# Nanobody replacements against a Lipomyces ABM domain-containing protein

The target is an ABM domain-containing protein from Lipomyces.

Target sequence: MTSTPLFMPPYYAVIFTSLLPEHSEEYGETSNEIYELAQGRPGFLGVDSVRDAGGQGATISYWRTEDDVTNFRKLATHRHAQHRGRVTFYERYEVRVAKVEKEYAWKRKEDGVGEYDKK

Starting nanobody, numbered sequentially along the chain: QVQLVESGGGVVQPGRSLRLSCAASGSIDSILRMGWYRQAPGKQRELVASISIPLGTTNYADSVKGRFTISRDNSKNTMYLQMNSLKPEDTAVYYCYARVILRIIGFQLDTENYWGQGTQVTVSS

Co-folded model of the target and the binder:
Amino acid sequence: MTSTPLFMPPYYAVIFTSLLPEHSEEYGETSNEIYELAQGRPGFLGVDSVRDAGGQGATISYWRTEDDVTNFRKLATHRHAQHRGRVTFYERYEVRVAKVEKEYAWKRKEDGVGEYDKK
Amino acid sequence: QVQLVESGGGVVQPGRSLRLSCAASGSIDSILRMGWYRQAPGKQRELVASISIPLGTTNYADSVKGRFTISRDNSKNTMYLQMNSLKPEDTAVYYCYARVILRIIGFQLDTENYWGQGTQVTVSS
């Protein structure tokens, strides 16, 4: 697990929390596709993702503007659900969009003393 | 819904070249990746080449590297496969495909592959 660098507020976080059922290998392969898509999108800043052994997880993607979030989501929207032949992997998920107005970071140094990142 | 129309197949002698074309229409803004598969008689369908739409990066099967080139014309929504130095083992039905984004759920894609009807390439003496 690695942390995302600081991005200099303001920016937007899309917070996706979920529960996967038993098997996670299919999820891992699918995740590479969305990361590839996001890397080419205007305003994409980065992503943090974690999942525990029980299948609970959180993925937070970071975007420069609210319009960047909206435009990313629109890539698929014109034909939403009309002929869907696929079932989501998740038992449940939640999506929240937040504006990040302040940030700071702290990191433990080799001597055990913490250090704040000055941005 | 994406429609794919292939063209350019045919019969050629070993060592010659062909260029396949695939024109895409419909929900083209939702295409994540395009490429070509092929299927020889009695064999499973195999990937030949693909191109990522967001990144433009390409991927090729080892058997065609250095001989085949995939490219794309954005103004015409058309993808090409230039096939040089053709060998009898390249004989197959070639299928254009597009991987289409159906839905974005948080930070996950729901996608589906759309296929063309296929075009026959035959390489023989």

All structures and binding changes described here are computed by a model that assesses predicted interfaces, and none is measured.

## Leu32Lys, Asp110Asn and Thr111Ile

Together, Leu32Lys in CDR1 and Asp110Asn and Thr111Ile in CDR3 are predicted to impair binding severely. In the parent sequence, Leu32 lies against target Glu33 and Leu37, Asp110 forms salt bridges with target Arg84 and Arg86, and the Thr111 backbone hydrogen-bonds to target Arg86. The candidate cannot be placed reliably, so the cause is unresolved, and the parent sequence stays.

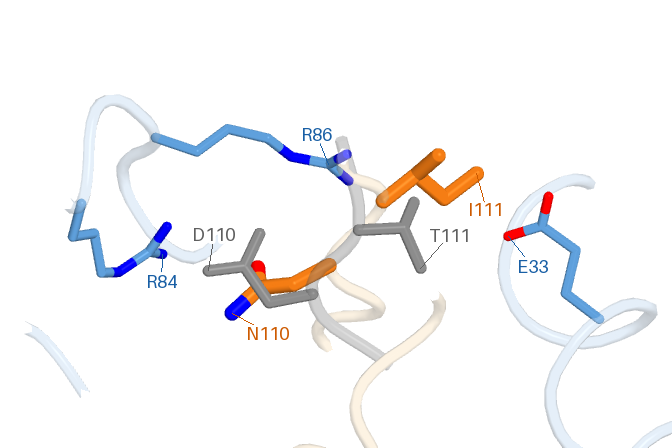
Asp110Asn and Thr111Ile overlaid on the parent pose, with old side chains gray, new ones orange and target Glu33, Arg84 and Arg86 blue. Each close-up shows one of several predicted models, with close polar atoms joined by dashes; the text goes by what most predictions agree on, which may be fewer bonds.

## Leu55Tyr, Phe107Ile and Thr111Arg

Predicted affinity is lower with Leu55Tyr, Phe107Ile and Thr111Arg, which are dropped. In the parent sequence, CDR2 Leu55 contacts target Glu36, while CDR3 Phe107 sits among target Ile34, Tyr35, Ala38, Phe44, Val47, Thr59 and Ser61. Isoleucine may underfill this largely hydrophobic pocket, but the candidate's pose is uncertain and the other replacements could contribute.

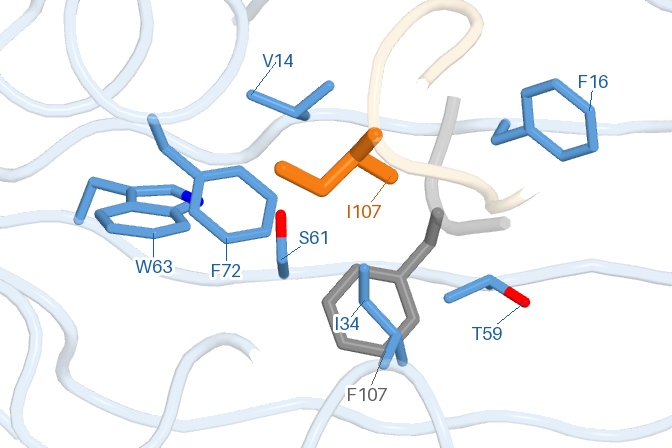
Phe107Ile with target residues including Phe16, Ile34, Trp63 and Phe72.

## Leu32Lys

With Leu32Lys alone, the nanobody is predicted to bind more weakly, and the replacement is not kept. No dependable pose emerges. Lysine could in principle pair with target Glu33, but leucine's nonpolar contact with that residue and target Leu37 seems more useful. The larger loss in the first candidate suggests that its CDR3 replacements add a cost.

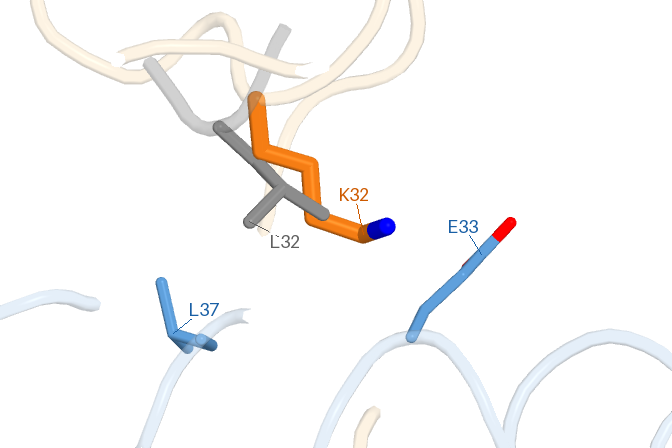
Leu32Lys beside target Glu33 and Leu37.

## Ile101Arg

Ile101Arg in CDR3 is predicted to diminish binding sharply, so isoleucine stays. It rests against target Leu37 and Ala76, whose side chains offer no partner for a charge. Burying a long, charged arginine there is probably costly, although the model yields no reliable arrangement to confirm this.

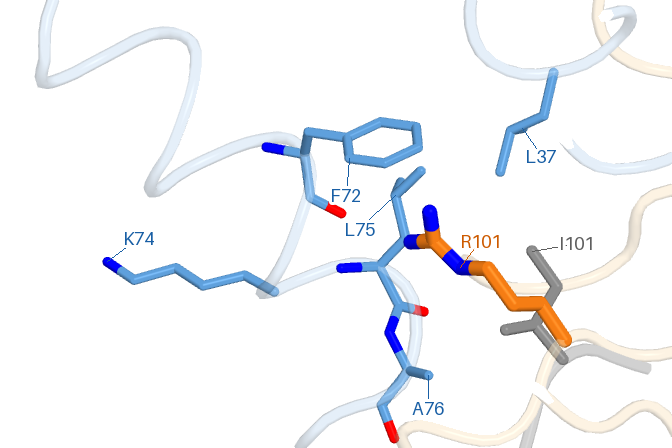
Ile101Arg overlaid on the parent pose, near target Leu37, Phe72, Leu75 and Ala76.

## Pro54Phe

Pro54Phe in CDR2 is predicted to improve binding, and this candidate becomes the parent sequence. Proline contacts target Leu37, whereas phenylalanine spans target Leu37 and Leu75, plausibly covering more hydrophobic surface. Elsewhere, binder Ile105 and Gln108 gain contact with target Phe16, and binder Asp110 loses its salt bridge to target Arg86.

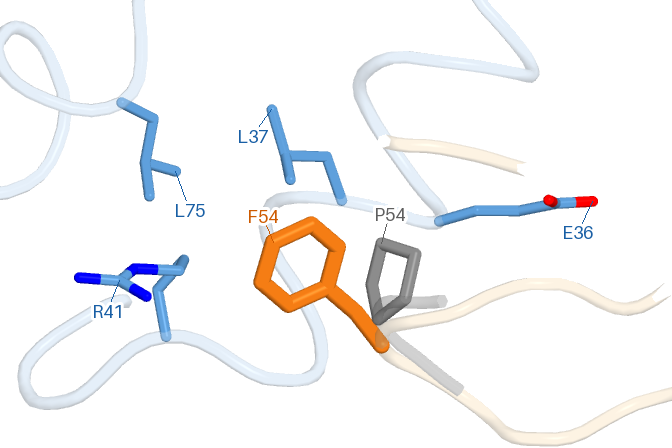
Pro54Phe with target Glu36, Leu37, Arg41 and Leu75.

## Ser30Asn and Arg33Lys

The CDR1 pair Ser30Asn and Arg33Lys lowers predicted affinity and is set aside. Asn30 preserves serine's hydrogen bond to the backbone of target Leu75 and adds contact with target Thr77. Lys33 only grazes target Glu33, losing arginine's salt bridge to target Glu36. That loss may explain the result, but neither replacement is tested alone.

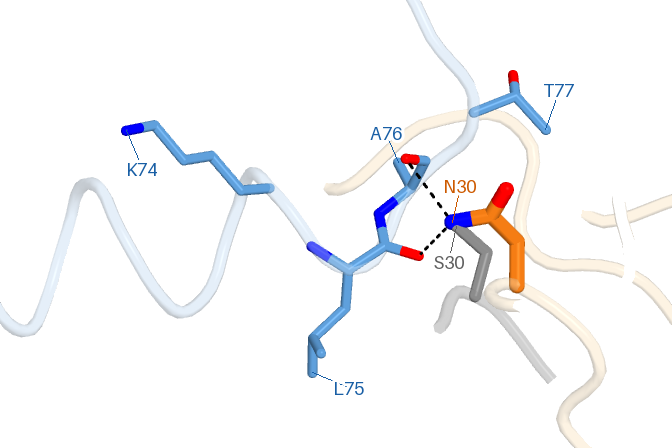
Ser30Asn beside target Lys74, Leu75, Ala76 and Thr77.

## Ser27Leu and Arg99Tyr

By the model, a candidate with Ser27Leu and Arg99Tyr is far less likely to bind, and it is discarded. In the parent sequence, CDR1 Ser27 scarcely reaches target Thr77, while CDR3 Arg99 forms a salt bridge with target Glu33. Tyrosine cannot supply that charge, a plausible cause that remains unconfirmed without a trustworthy pose.

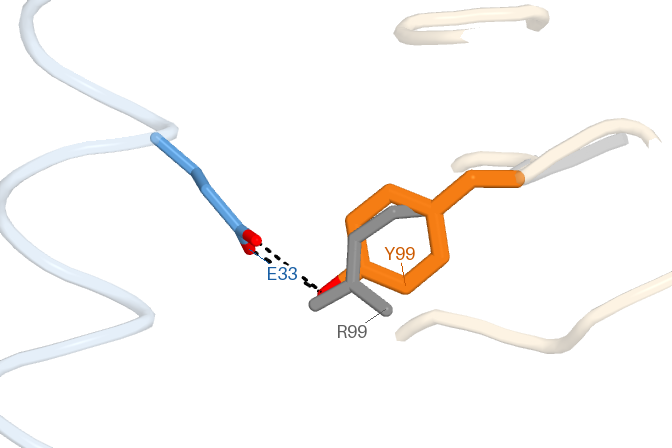
Arg99Tyr next to target Glu33.

## Asp29Glu, Leu109Ala and Asp110Asn

Predicted affinity is much lower with Asp29Glu, Leu109Ala and Asp110Asn, so none is retained. Binder position 29 remains marginal to target Leu75. Ala109 keeps leucine's contact with target Ile34 but not Glu33, and Asn110 loses aspartate's hydrogen bonds to the backbone of target Arg86 and Val87. Binder Gln108 also loses its hydrogen bond to target Tyr90, suggesting a general loosening of this part of CDR3.

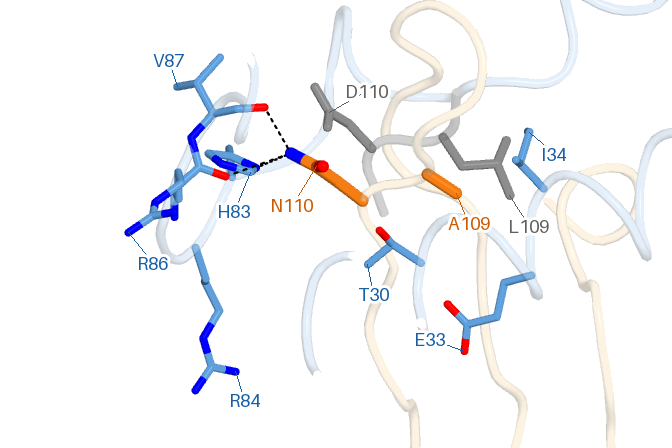
Leu109Ala and Asp110Asn with target Glu33, Ile34, Arg86 and Val87.

## Leu32Ile and Phe54Arg

Combining Leu32Ile with Phe54Arg is predicted to impair binding, leaving the parent sequence unchanged. Ile32 still meets target Glu33 but no longer Leu37. Arg54 gives up phenylalanine's packing against target Leu37 and Leu75 for glancing contacts with target Glu36, Leu37, Gln39 and Arg41. Both replacements reduce coverage of the same nonpolar patch, which may account for the loss.

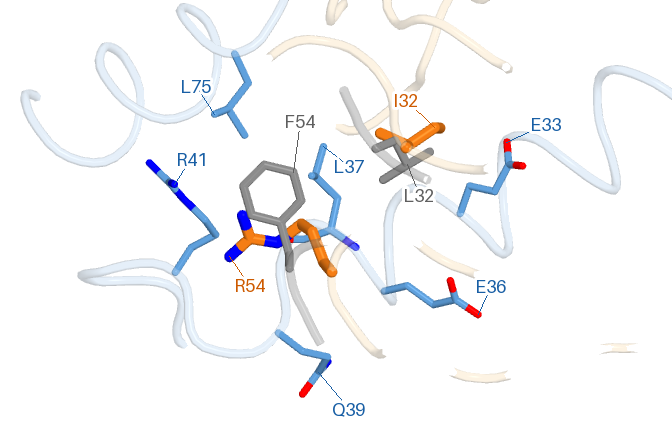
Leu32Ile and Phe54Arg around target Glu33, Leu37, Arg41 and Leu75.

## Arg103Glu and Asp110Trp

Arg103Glu and Asp110Trp in CDR3 are predicted to boost binding, and both enter the parent sequence. Where Arg103 lies against target His80, Glu103 forms a salt bridge with target Arg73 and a hydrogen bond with target His78. Trp110 exchanges aspartate's bonds to the target backbone for packing against target Tyr90. Better charge matching and aromatic contact could each help, despite the loss of the salt bridge between binder Arg33 and target Glu36.

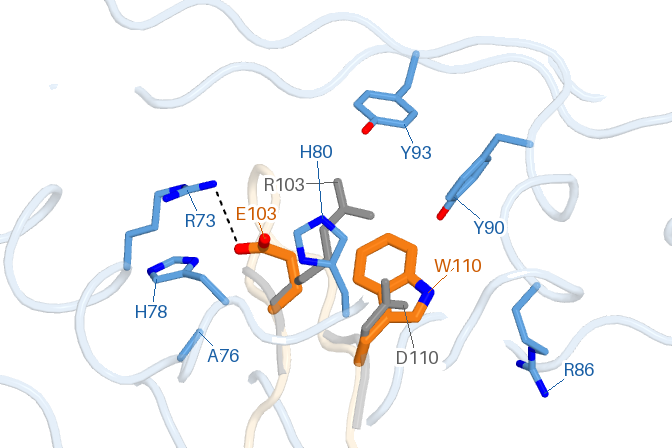
Arg103Glu and Asp110Trp with target Arg73, His78, His80, Arg86 and Tyr90.

## Ser27Gly, Ile101Leu and Phe107Val

The candidate carrying Ser27Gly, Ile101Leu and Phe107Val is predicted to bind far more weakly and is dropped. Gly27 makes no stable contact. Leu101 keeps the backbone hydrogen bond with target Thr77 but loses target Leu37. Val107 picks up target Tyr27, Ser31 and Tyr90 while losing target Ala38, Phe44, Val47 and Ser61. An underfilled pocket is a likely contributor, though its effect is not isolated.

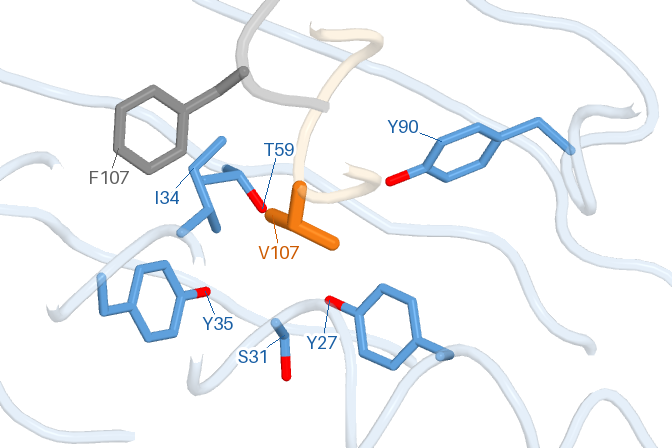
Phe107Val, with the parent overlaid on the new pose, among target Tyr27, Ser31, Ile34, Tyr35 and Tyr90.

## Leu109Phe

On its own, Leu109Phe is predicted to diminish binding, and the parent sequence stays. Leucine contacts target Glu33 and Ile34, while phenylalanine reaches target Tyr27, Thr30, Ser31, Ile34 and Phe89. However, binder Leu32, Phe54 and Arg99 lose packing against target Leu37, Leu75 and Glu33, respectively. In this sequence, accommodating the ring seems to cost more than its contacts and new polar bonds to target Glu33 return.

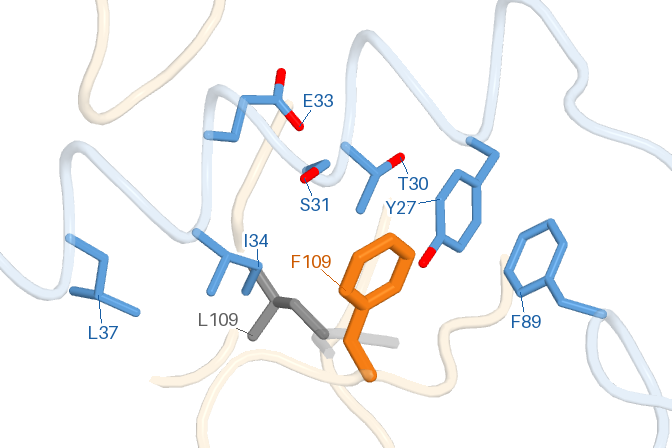
Leu109Phe among target Tyr27, Thr30, Ser31, Ile34 and Phe89.

## Ser52Thr

Ser52Thr in CDR2 leaves predicted affinity essentially unchanged and is not adopted. Serine has no persistent contact in the parent sequence, whereas threonine touches and hydrogen-bonds to target Glu36. Binder Arg33 regains its salt bridge to that glutamate, but binder Leu32 loses target Leu37, so gains and losses may cancel.

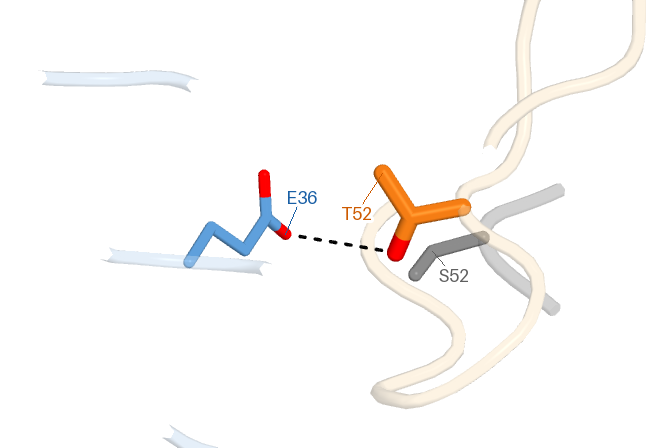
Ser52Thr beside target Glu36.

## Asp29Tyr and Phe107His

Asp29Tyr with Phe107His is predicted to impair binding greatly, and neither is kept. Tyr29, like aspartate, only brushes target Leu75. His107 leaves phenylalanine's pocket, instead contacting target Tyr27 and hydrogen-bonding to target Tyr90. The smaller, more polar ring probably suits the pocket poorly, although an effect of Tyr29 cannot be excluded.

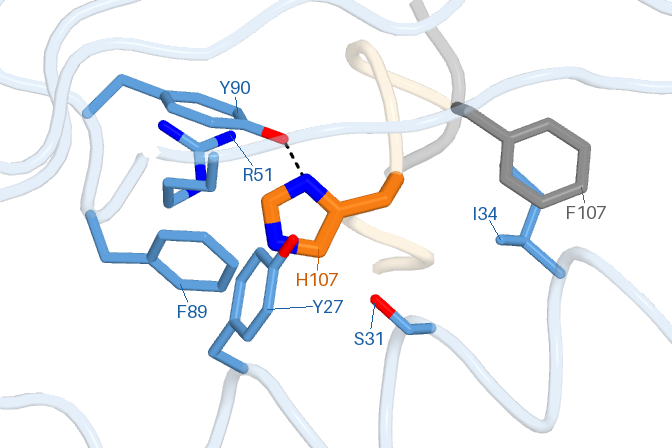
Phe107His, with the parent overlaid on the new pose, near target Tyr27, Ile34, Phe89 and Tyr90.

## Leu102Lys and Leu109Gln

With Leu102Lys and Leu109Gln, the model finds the nanobody much less likely to bind, so both leucines stay. In the parent sequence, Leu102 makes a backbone-to-backbone hydrogen bond with target His78, and Leu109 contacts target Glu33 and Ile34. Lysine may be unwelcome near target Arg79, and glutamine beside the nonpolar isoleucine, but the candidate's placement is too uncertain to tell.

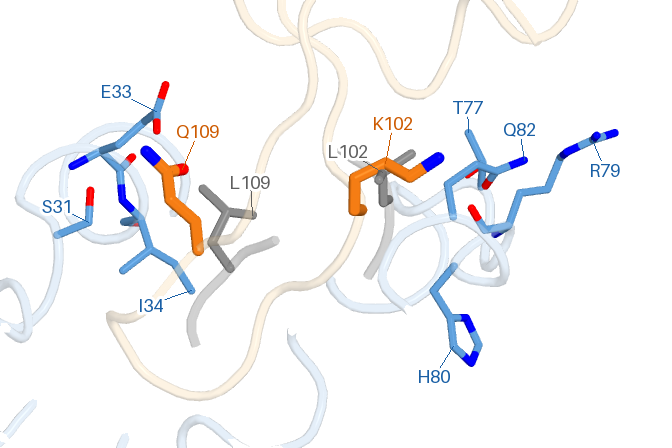
Leu102Lys and Leu109Gln overlaid on the parent pose, with target Glu33, Ile34, Arg79 and His80.

## Ser30Asn, Gln108Ala and Leu109Phe

Predicted affinity is higher with Ser30Asn, Gln108Ala and Leu109Phe, and all are carried forward. Asn30 keeps the bond to target Leu75 and adds contact with target Ala76 and Thr77. Ala108 retains target Phe16 but gives up glutamine's hydrogen bond to target Tyr90. Phe109 makes the same ring contacts as it does alone, and its backbone now bonds to that tyrosine.

The pose shifts: binder Arg33 gains salt bridges with target Glu29 and Glu33, while binder Arg99 leaves target Glu33. Since Leu109Phe alone is unfavorable, the smaller neighbor at 108 may let the ring settle, though Asn30 could also contribute.

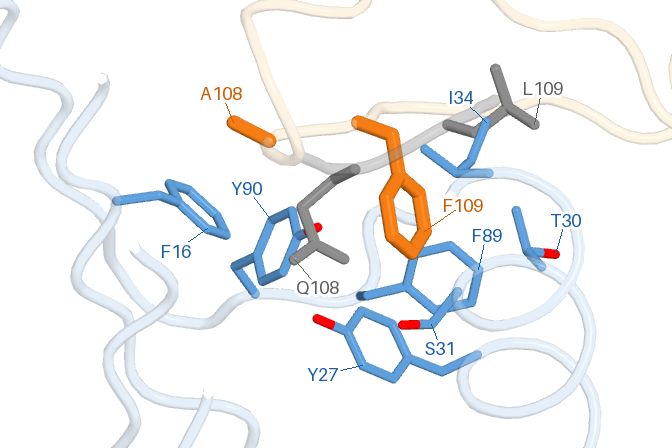
Gln108Ala and Leu109Phe with target Phe16, Tyr27, Ile34, Phe89 and Tyr90.

## Arg33Phe, Ser50Asp and Arg99Leu

Arg33Phe, Ser50Asp and Arg99Leu are together predicted to diminish binding steeply and are rejected. In the parent sequence, Arg33 pairs with target Glu29 and Glu33, Arg99 pairs with target Glu26 and Glu29, and CDR2 Ser50 lies just within reach of target Glu29. The candidate has no well-defined pose, but removing positive charges and adding a negative one probably spoils the match to this acidic helix.

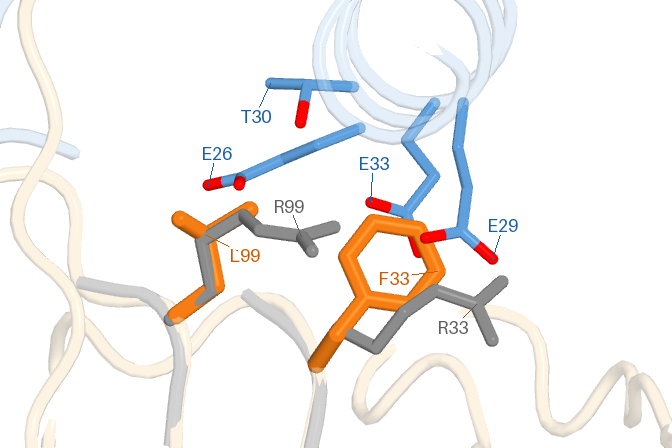
Arg33Phe and Arg99Leu overlaid on the parent pose, facing target Glu26, Glu29, Thr30 and Glu33.

## The final design and what the predictions favor

The best design carries Ser30Asn, Pro54Phe, Arg103Glu, Gln108Ala, Leu109Phe and Asp110Trp. It is predicted to bind much more tightly than the starting nanobody, with a confidently modelled interface.

Final sequence: QVQLVESGGGVVQPGRSLRLSCAASGSIDNILRMGWYRQAPGKQRELVASISIFLGTTNYADSVKGRFTISRDNSKNTMYLQMNSLKPEDTAVYYCYARVILEIIGFAFWTENYWGQGTQVTVSS

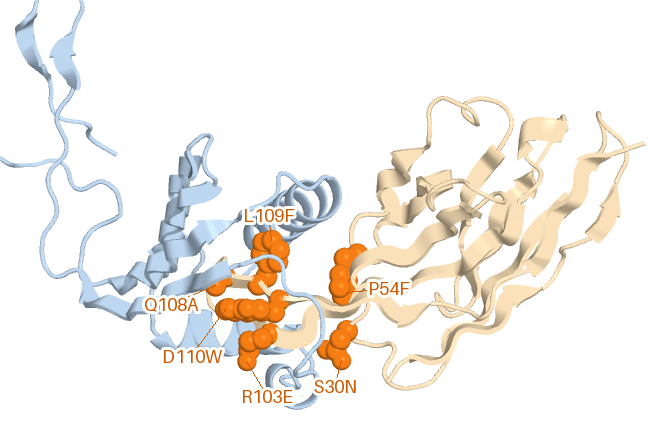
The whole final complex, with the target pale blue, the binder pale orange and side chains that differ from the start as orange spheres.

The predictions favor a hydrophobic core built mainly from CDR3. Binder Phe107 fills the pocket lined by target Ile34, Tyr35, Phe44, Val47 and Trp63. Nonpolar side chains suit binder position 101, against target Ala76, and position 32, against the side of target Glu33. An aromatic ring at binder position 54 spans target Leu37 and Leu75, and binder Trp110 meets target Phe16, His80, Tyr90 and Tyr93. Binder Phe109 is favored only in the candidate that also brings Ala108 and Asn30.

Around this core, the model favors complementary charges: arginines at binder positions 33 and 99 facing target Glu26, Glu29 and Glu33, and glutamate at 103, introduced together with Trp110, facing target Arg73. Binder Asn30 and the backbone at 101 and 102 hydrogen-bond to the target loop from Leu75 to His78.

The predictions argue against positive charge at binder positions 32 and 101. Evidence from combined replacements also disfavors smaller or more polar residues at 107 and 109, arginine at 54, and loss of the arginines facing the acidic helix. Added local contacts do not guarantee higher predicted affinity, so each replacement needs judging by its effect across the whole interface.